# Designing a minibinder against CbpM

An asparagine sits in a loop between leucine-rich helices of CbpM, a putative chaperone-modulator protein from Legionella geestiana. It offers hydrogen bonds in a largely nonpolar site, here covered by a 74-residue minibinder.

Target sequence: MKDEQNTLTGEQYFSLTLTEVCGSFGVTNSVILEMVEEGIVNAGTGQASEWVFDAIAITRIRTALHLHRDLGVNWAGAALALELLEELRIMRRQMSNPG

Starting binder: MSEEEIYIAYLKVLGIIAMGMKGDDKDPVREAREKLDKDPENVEEFLEDVLEEEGIDPEILEKPREFVEEHLDD

Predicted structure:
């Protein structure tokens, strides 16, 4: 019997349902629905009960919650800030490698 | 590519975070997104206008700066 799922660190196997995301972050369904609506995360098509969120989505949710809860950034600001932050990370990584 | 481009990108993030901290009104952020889409190369003037127009206190940028640096060090 293999109930130890040591693949939890793998991005493709590590996914959560909407209910699990809400429980993990202590938020309501409506908060996640706003994030989907603002483009912070993609939930795919279909009913909300069928949505799954992979590690990338979970990281974006965590970062957006940090912006919203800790800094008071509205969701539109959080969505754009995430896009710009990713661009910044890519540019900075390219510069720091030449050394 | 250049250090100036990285600095401008950093200012973009700080400015948007600060603008989003001005309350639940999403219109200023949506207008900023449209401006960035229209003229991505002239961002320094955009950020200066945004920061001056909104009257943002430099101390308000302390937490946004800490946030960005924490997420860049990961």
């Amino acid at each position: 019997m293999k109930d130890e799922q040591n693949t939890l660190t793998g991005e493709q196997y590590f996914s959560l349902t909407l209910t699990e995301v809400c429980g993990s972050f202590g938020v309501t369904n409506s908060v996640i629905l706003e994030m989907v609506e603002e483009g912070i995360v993609n939930a795919g098509t279909g009913q909300a009960s069928e949505w799954v969120f992979d590690a990338i989505a979970i990281t974006r949710i965590r970062t957006a919650l940090h912006l919203h809860r800790d800094l008071g950034v509205n969701w539109a600001g959080a969505a754009l800030a995430l896009e710009l932050l990713e661009e910044l990370r890519i540019m900075r990584r390219q510069m720091s490698n030449p050394g | 590519m250049s250090e100036e481009e990285i600095y401008i990108a950093y200012l973009k993030v700080l400015g948007i975070i600060a603008m989003g901290m001005k309350g639940d009104d999403k219109d200023p952020v949506r207008e900023a997104r449209e401006k960035l889409d229209k003229d991505p190369e002239n961002v320094e003037e955009f950020l200066e206008d945004v920061l001056e127009e909104e009257g943002i206190d430099p101390e308000i940028l302390e937490k946004p700066r800490e946030f960005v640096e924490e997420h860049l060090d990961d």

All structures and outcomes here are computed predictions, plausible but unverified by measurement.

The binder's first helix lies along target Leu84, Leu88 and Met91, and its end meets that asparagine, Asn74. Its second helix faces target Glu38 and Leu80, and its fourth reaches target Leu67, Leu85 and Arg92. Each round makes replacements in the running best binder, and only improvements carry forward.

Round 1. After Y10F/M21H/V29R, does the binder attach to the target better than before? No, it is predicted to attach far less well, and no reliable complex emerges. Binder Val29, in the second helix, originally fits against target Ala76, Gly77 and Leu80. A long, charged arginine plausibly suits that nonpolar patch poorly, though the other two replacements may share the blame.

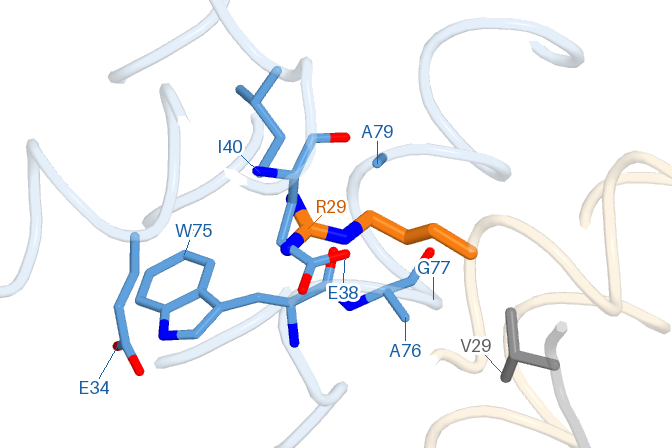
V29R laid onto the earlier pose, with the old side chain gray, the new one orange, and target residues including Ala76 and Gly77 blue. Here and below, any dashes link polar atoms that lie close in one sampled model; the text goes by what most predictions agree on, which may be fewer bonds.

Round 2. Is M21R/G23S deleterious to binding of the target? Yes, it is predicted to be deleterious. Binder Met21 only grazes the target, whereas Arg21 lies against target Leu71 and Val73 and hydrogen-bonds to that leucine's backbone. Binder Ser23 keeps the loop's backbone bond to target Asn74. The added contacts do not explain the decline.

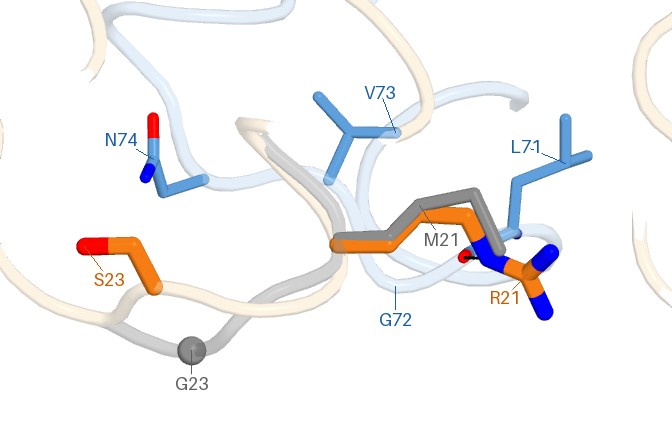
M21R/G23S beside target Leu71, Gly72, Val73 and Asn74.

Round 3. After E5Y/F67H, how well does this binder bind? Probably far less well than before, as the prediction gives no dependable placement. Binder Glu5 is peripheral, but Phe67, in the fourth helix, rests on target Thr63, His66 and Leu67. Histidine is smaller and more polar, so it may fill that space poorly, although its effect is not isolated.

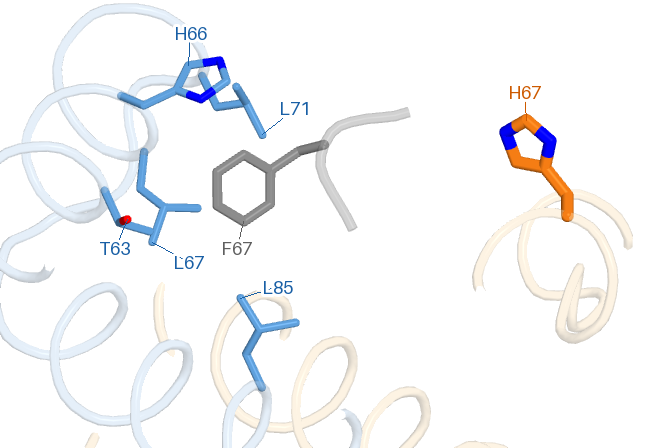
F67H laid onto the earlier pose, near target Thr63, His66 and Leu67.

Round 4. True or false: relative to the running best, M1P/R30Y/D74Q would favor binding to the target. True, by prediction, and this variant becomes the running best. Binder Met1 only brushes target Met91, while Pro1 settles against Met91 and Gln94. In the second helix, Tyr30 trades arginine's salt bridge with target Glu38 for a hydrogen bond and adds contact with target Ala76. Binder position 74 makes no lasting contact either way. The new packing may explain the gain, but no single replacement can take credit.

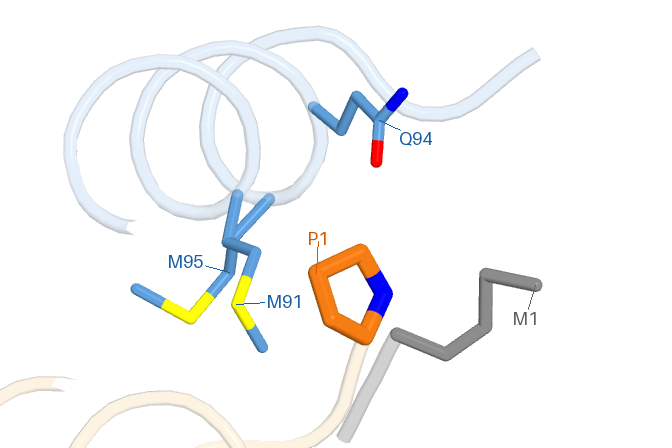
M1P beside target Met91, Gln94 and Met95.

Round 5. Does the binder attach better after E5Y/Y10V? No, its modelled attachment is far weaker. In the first helix, position 5 still just skims target Met91, while Val10 hardly reaches target Leu88, which Tyr10 covers. Binder His71 also loses its backbone bond to target Arg89. A short, branched valine seems a poor substitute for the ring, though Tyr5 may contribute.

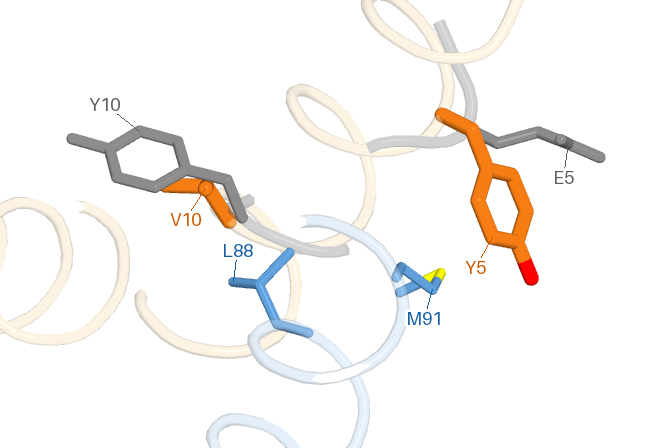
E5Y/Y10V beside target Leu88 and Met91.

Round 6. Is K12W/V29M/R33W deleterious to binding? Yes, severely so in the prediction. Binder Trp12 gains contact with target Leu84, but Met29 and Trp33 have no stable hold on the target. That gives up their predecessors' packing on target Ala76, Gly77 and Leu80 and the salt bridge to Glu83. Hydrogen bonds to target Asn74 also disappear, suggesting that the added bulk shifts the binder.

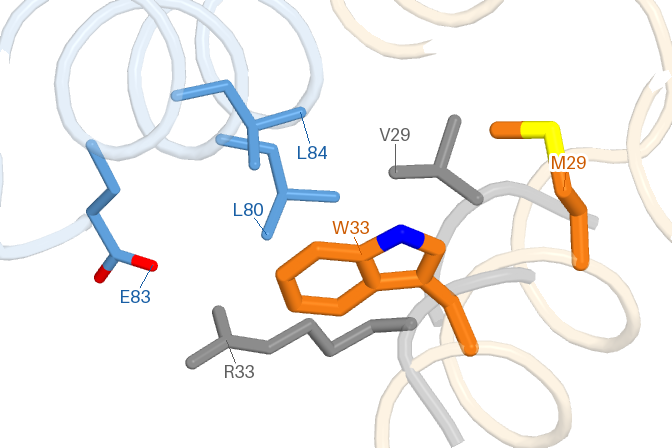
V29M/R33W near target Leu80, Glu83 and Leu84, with the old binder laid onto the new pose.

Round 7. How well does the binder bind after I16H/H71S? It is expected to bind less well than before. Binder Ile16, in the first helix, spans target Gly77, Leu80, Ala81 and Leu84, while histidine keeps only the leucines. Binder Ser71 loses target Thr63 but retains Leu85 and the backbone bond to Arg89. Placing a polar ring in the nonpolar surroundings of position 16 is a plausible cost.

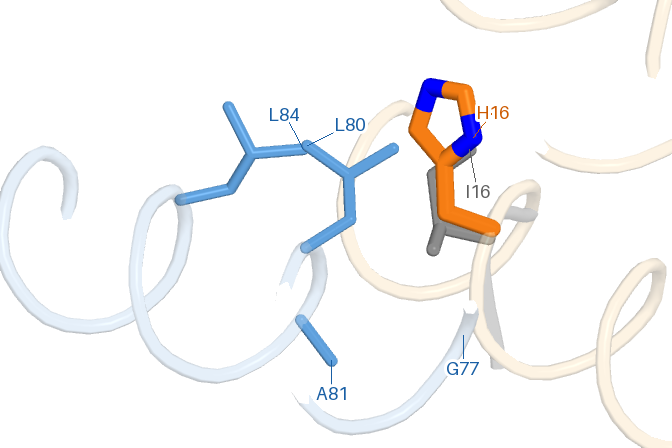
I16H among target Gly77, Leu80, Ala81 and Leu84.

Round 8. True or false: A9Q/V13T would favor binding. False; predicted binding is about unchanged, and the running best stays. Binder Gln9 adds contact with target Glu87 and a hydrogen bond to the backbone of target Leu84. Binder Thr13, shaped like valine, still rests on that leucine. The new bond may only repay the cost of taking polar groups out of water.

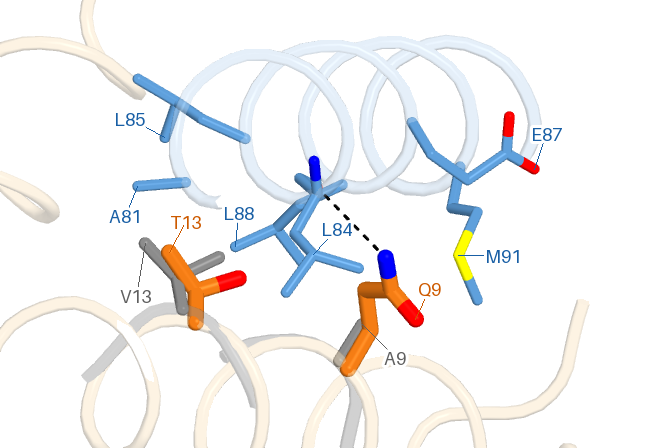
A9Q/V13T near target Leu84, Glu87, Leu88 and Met91.

Round 9. After E3L/E5D/G20R, does the binder attach better? No, it is computed to attach far less well, with no trustworthy bound arrangement. Binder Glu3 and Glu5 scarcely meet the target, but Gly20, late in the first helix, hydrogen-bonds through its backbone to target Asn74. Having no side chain lets glycine approach closely, and arginine probably obstructs that approach.

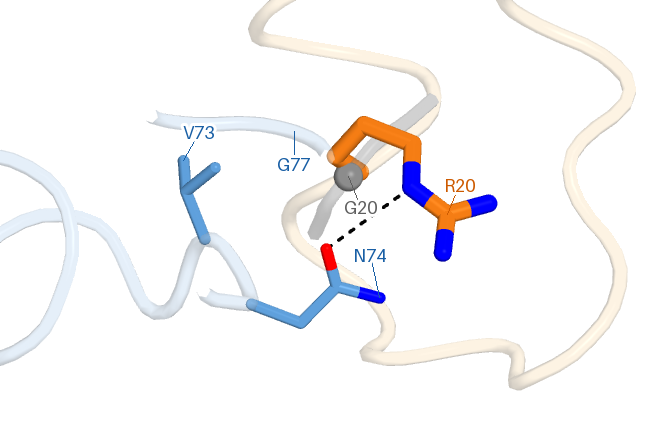
G20R beside target Val73, Asn74 and Gly77.

Round 10. Is E3M/Y10L/I17F deleterious to binding? Yes, the predicted harm is large, and the binder's position becomes uncertain. In the running best, Ile17 meets target Leu67 and Tyr10 meets target Leu88. Both positions remain able to make nonpolar contacts, so shape may be the difficulty: phenylalanine could crowd one spot while leucine underfills the other.

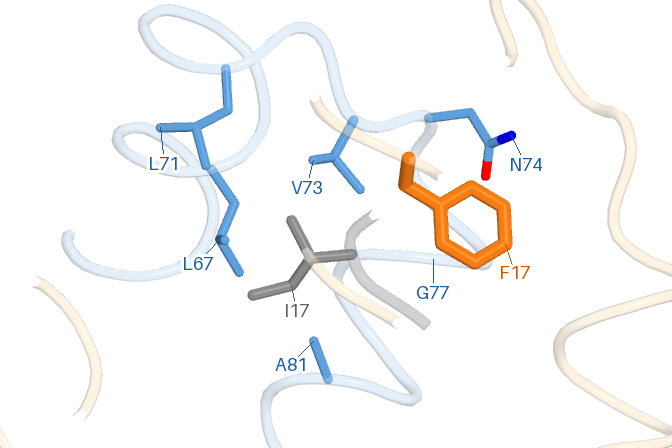
I17F laid onto the earlier pose, near target Leu67, Leu71, Val73 and Ala81.

Round 11. After D25T/E41D, how well does this binder bind? Probably less well, according to the prediction. Binder Asp25, in the loop after the first helix, makes a backbone hydrogen bond to target Asn74, which Thr25 merely grazes. Binder position 41 has no persistent target contact before or after, so the lost bond is the likelier cause.

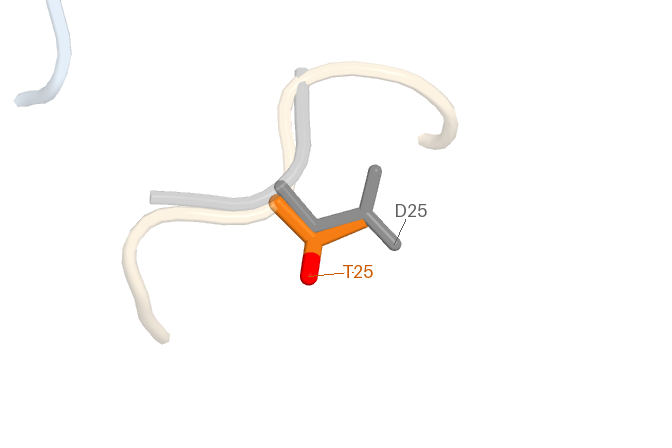
D25T, with no target residue close enough to be drawn.

Round 12. True or false: relative to the running best, D25S/K26E would favor binding. False; it is predicted to disfavor binding. Binder Ser25 also lacks the bond to target Asn74. In the second helix, Lys26 forms a salt bridge with target Glu38, whereas Glu26 brings like charges together. Either the lost bond or the repulsion could account for the decline.

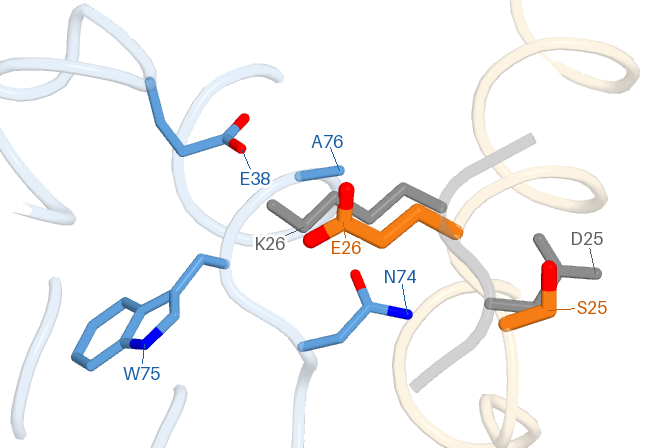
D25S/K26E near target Glu38, Asn74 and Ala76.

Round 13. Does K26S/H71A make the binder attach better? No, it is modelled to attach about as before, and the replacements are not kept. Binder Ser26 gives up the salt bridge with target Glu38, which suggests that this bridge is dispensable. Binder Ala71 still meets target Leu85 and keeps the backbone bond to Arg89, neither of which requires histidine's ring.

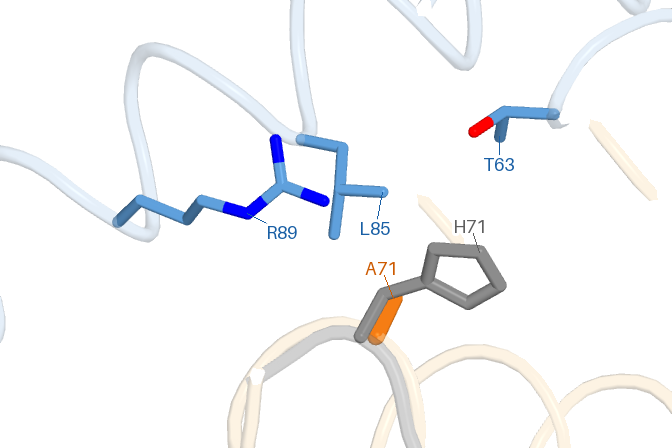
H71A beside target Thr63, Leu85 and Arg89.

Round 14. Is D24G/D25S deleterious to binding? Yes, computed binding weakens. Binder positions 23 and 25 both lose their backbone bonds to target Asn74, and extra packing on target Leu85 does not compensate. Every replacement of Asp25 so far accompanies a decline, although none is made alone. Aspartate may hold the loop in the shape those bonds need.

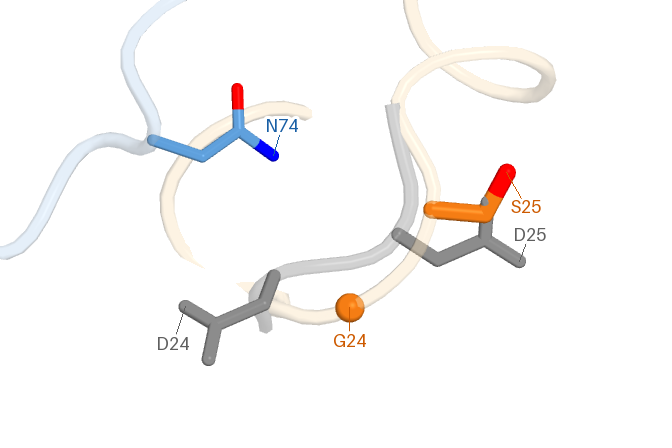
D24G/D25S beside target Asn74.

Round 15. After R33Y/P64V, how well does this binder bind? It is predicted to bind better, and it becomes the running best. In the second helix, Tyr33 surrenders the salt bridge to target Glu83 but covers Leu84 as well as Leu80. Binder Val64 lets go of target Leu71, while binder Met21 gains contact there. An aromatic ring across neighboring leucines is a reasonable explanation, though the two replacements are not tested separately.

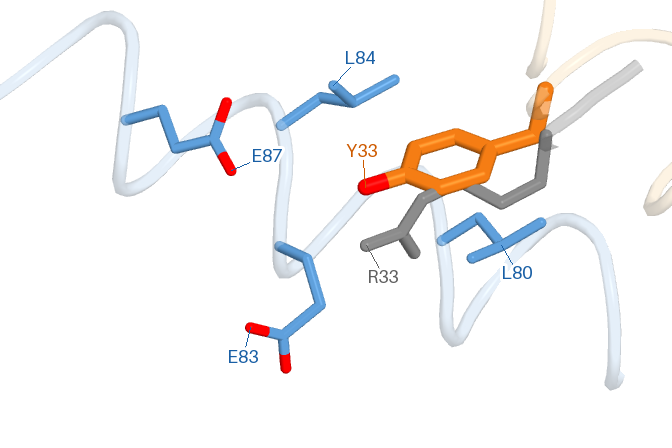
R33Y near target Leu80, Glu83, Leu84 and Glu87.

Round 16. True or false: I6Y/K26L/Y33F would favor binding. False; it is expected to disfavor binding strongly. In the first helix, Tyr6 adds contact with target Leu88 and a hydrogen bond to Arg92. However, binder Phe33 loses target Leu80, and target Glu38 loses both its salt bridge and its hydrogen bond from binder Tyr30. Those losses may outweigh the gains.

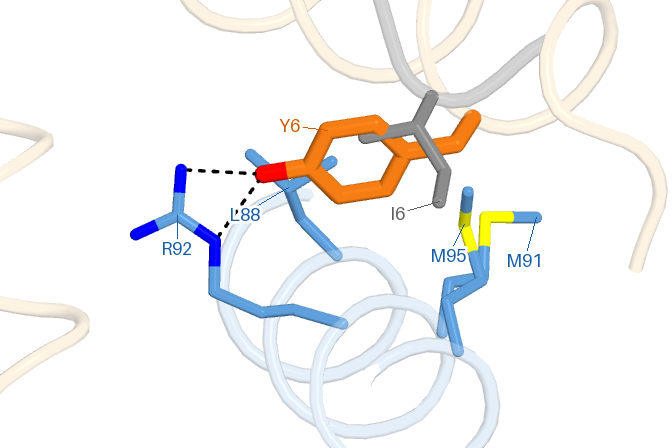
I6Y among target Leu88, Met91, Arg92 and Met95.

Round 17. After P1M/A9Y/Y33V, does the binder attach better than before? No, predicted attachment is much poorer. Binder Tyr9 spreads over target Leu84, Glu87, Leu88 and Met91, but binder Met1 loses target Gln94 and binder Val33 loses target Leu84. The bond from binder Tyr30 to target Glu38 goes too. A large ring replacing alanine might wedge the helices apart, or valine may simply cover too little.

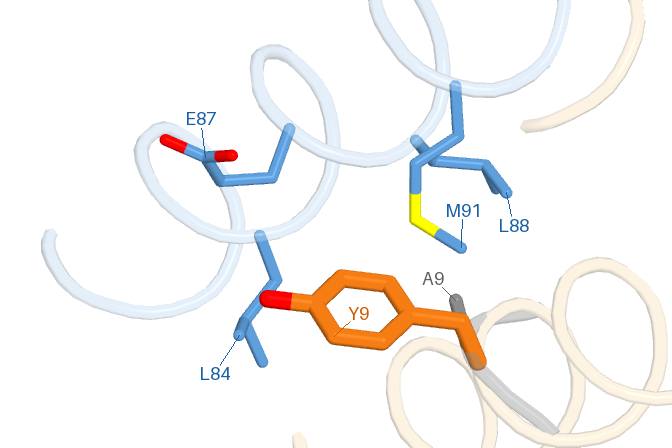
A9Y among target Leu84, Glu87, Leu88 and Met91.

Round 18. Is G20S/K26I deleterious to binding? Yes, the modelled loss is large. Binder Ser20 retains the backbone bonds to target Asn74, but Ile26 cannot form a salt bridge, and binder Tyr30 loses target Glu38 and Ala76. Since round 13 tolerates losing the bridge, crowding by serine or a nonpolar side chain beside the target's glutamate seems a likelier cause.

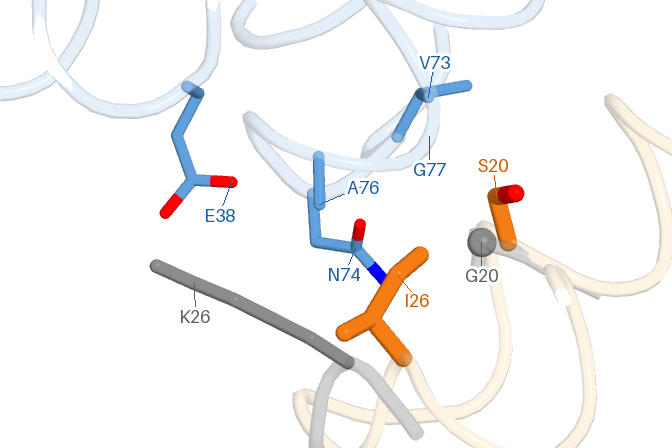
G20S/K26I near target Glu38, Val73, Asn74 and Ala76.

Round 19. How well does the binder bind after K12V/I17G/D73F? Probably far less well, with no credible complex predicted. In the running best, Lys12 lies on target Leu84, Ile17 on target Leu67 and Ala81, and Asp73 pairs with target Arg92. Glycine would leave a cavity and loosen the first helix, and phenylalanine cannot keep the charge pair. Their separate costs are unknown.

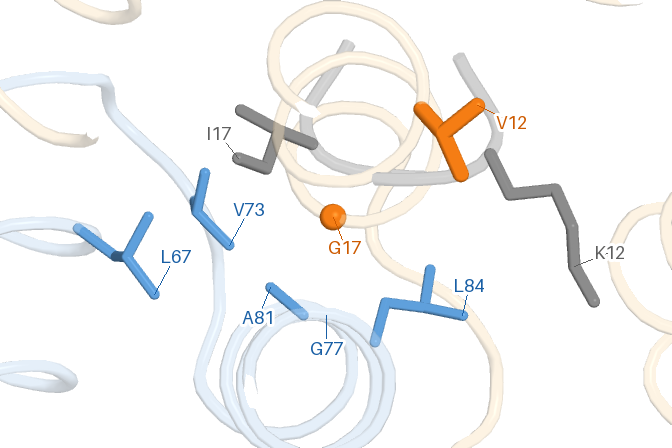
K12V/I17G near target Leu67, Ala81 and Leu84.

The best design overall comes from round 15 and carries M1P/R30Y/R33Y/P64V/D74Q. It is predicted to bind far better than the starting binder, with a confidently modelled interface.

Final binder: PSEEEIYIAYLKVLGIIAMGMKGDDKDPVYEAYEKLDKDPENVEEFLEDVLEEEGIDPEILEKVREFVEEHLDQ

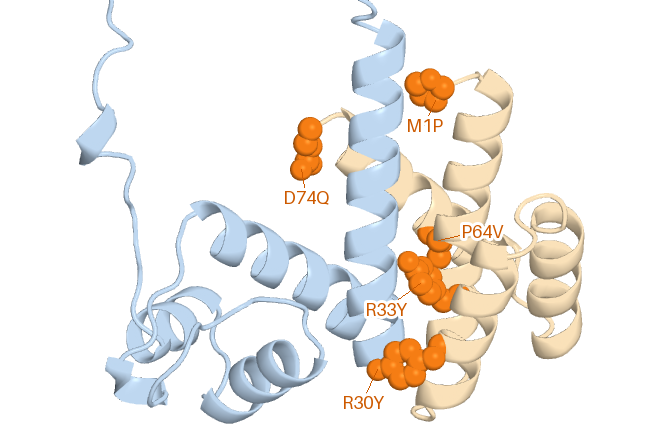
The final complex, with the target pale blue, the binder pale orange, and side chains that differ from the start as orange spheres.

The predictions favor a closely fitted nonpolar face against the target's leucines and methionines. Binder Ile6, Tyr10, Val13, Ile16 and Ile17 supply it from the first helix, and Phe67 and Leu72 from the fourth. They also favor proline at binder position 1 and tyrosines at 30 and 33, although these arrive in combination with other replacements. Tyr30 offers both packing and a hydrogen bond to target Glu38, while Tyr33 covers target Leu80 and Leu84.

Around target Asn74, the favored binder uses its backbone for hydrogen bonds and keeps Gly20, Gly23 and Asp25. Binder positions 9, 13, 26 and 71 allow some latitude, accepting glutamine, threonine, serine and alanine respectively in the pairs tried.

The designs predicted to fare worse suggest what to avoid in the binder: a side chain at 20, histidine at 16 or 67, reshaping 10 or 17, longer residues at 29, and acidic or bulky nonpolar residues at 26. Added contacts are no guarantee of better predicted binding, especially when the hydrogen bonds to target Asn74 or Glu38 are lost along the way.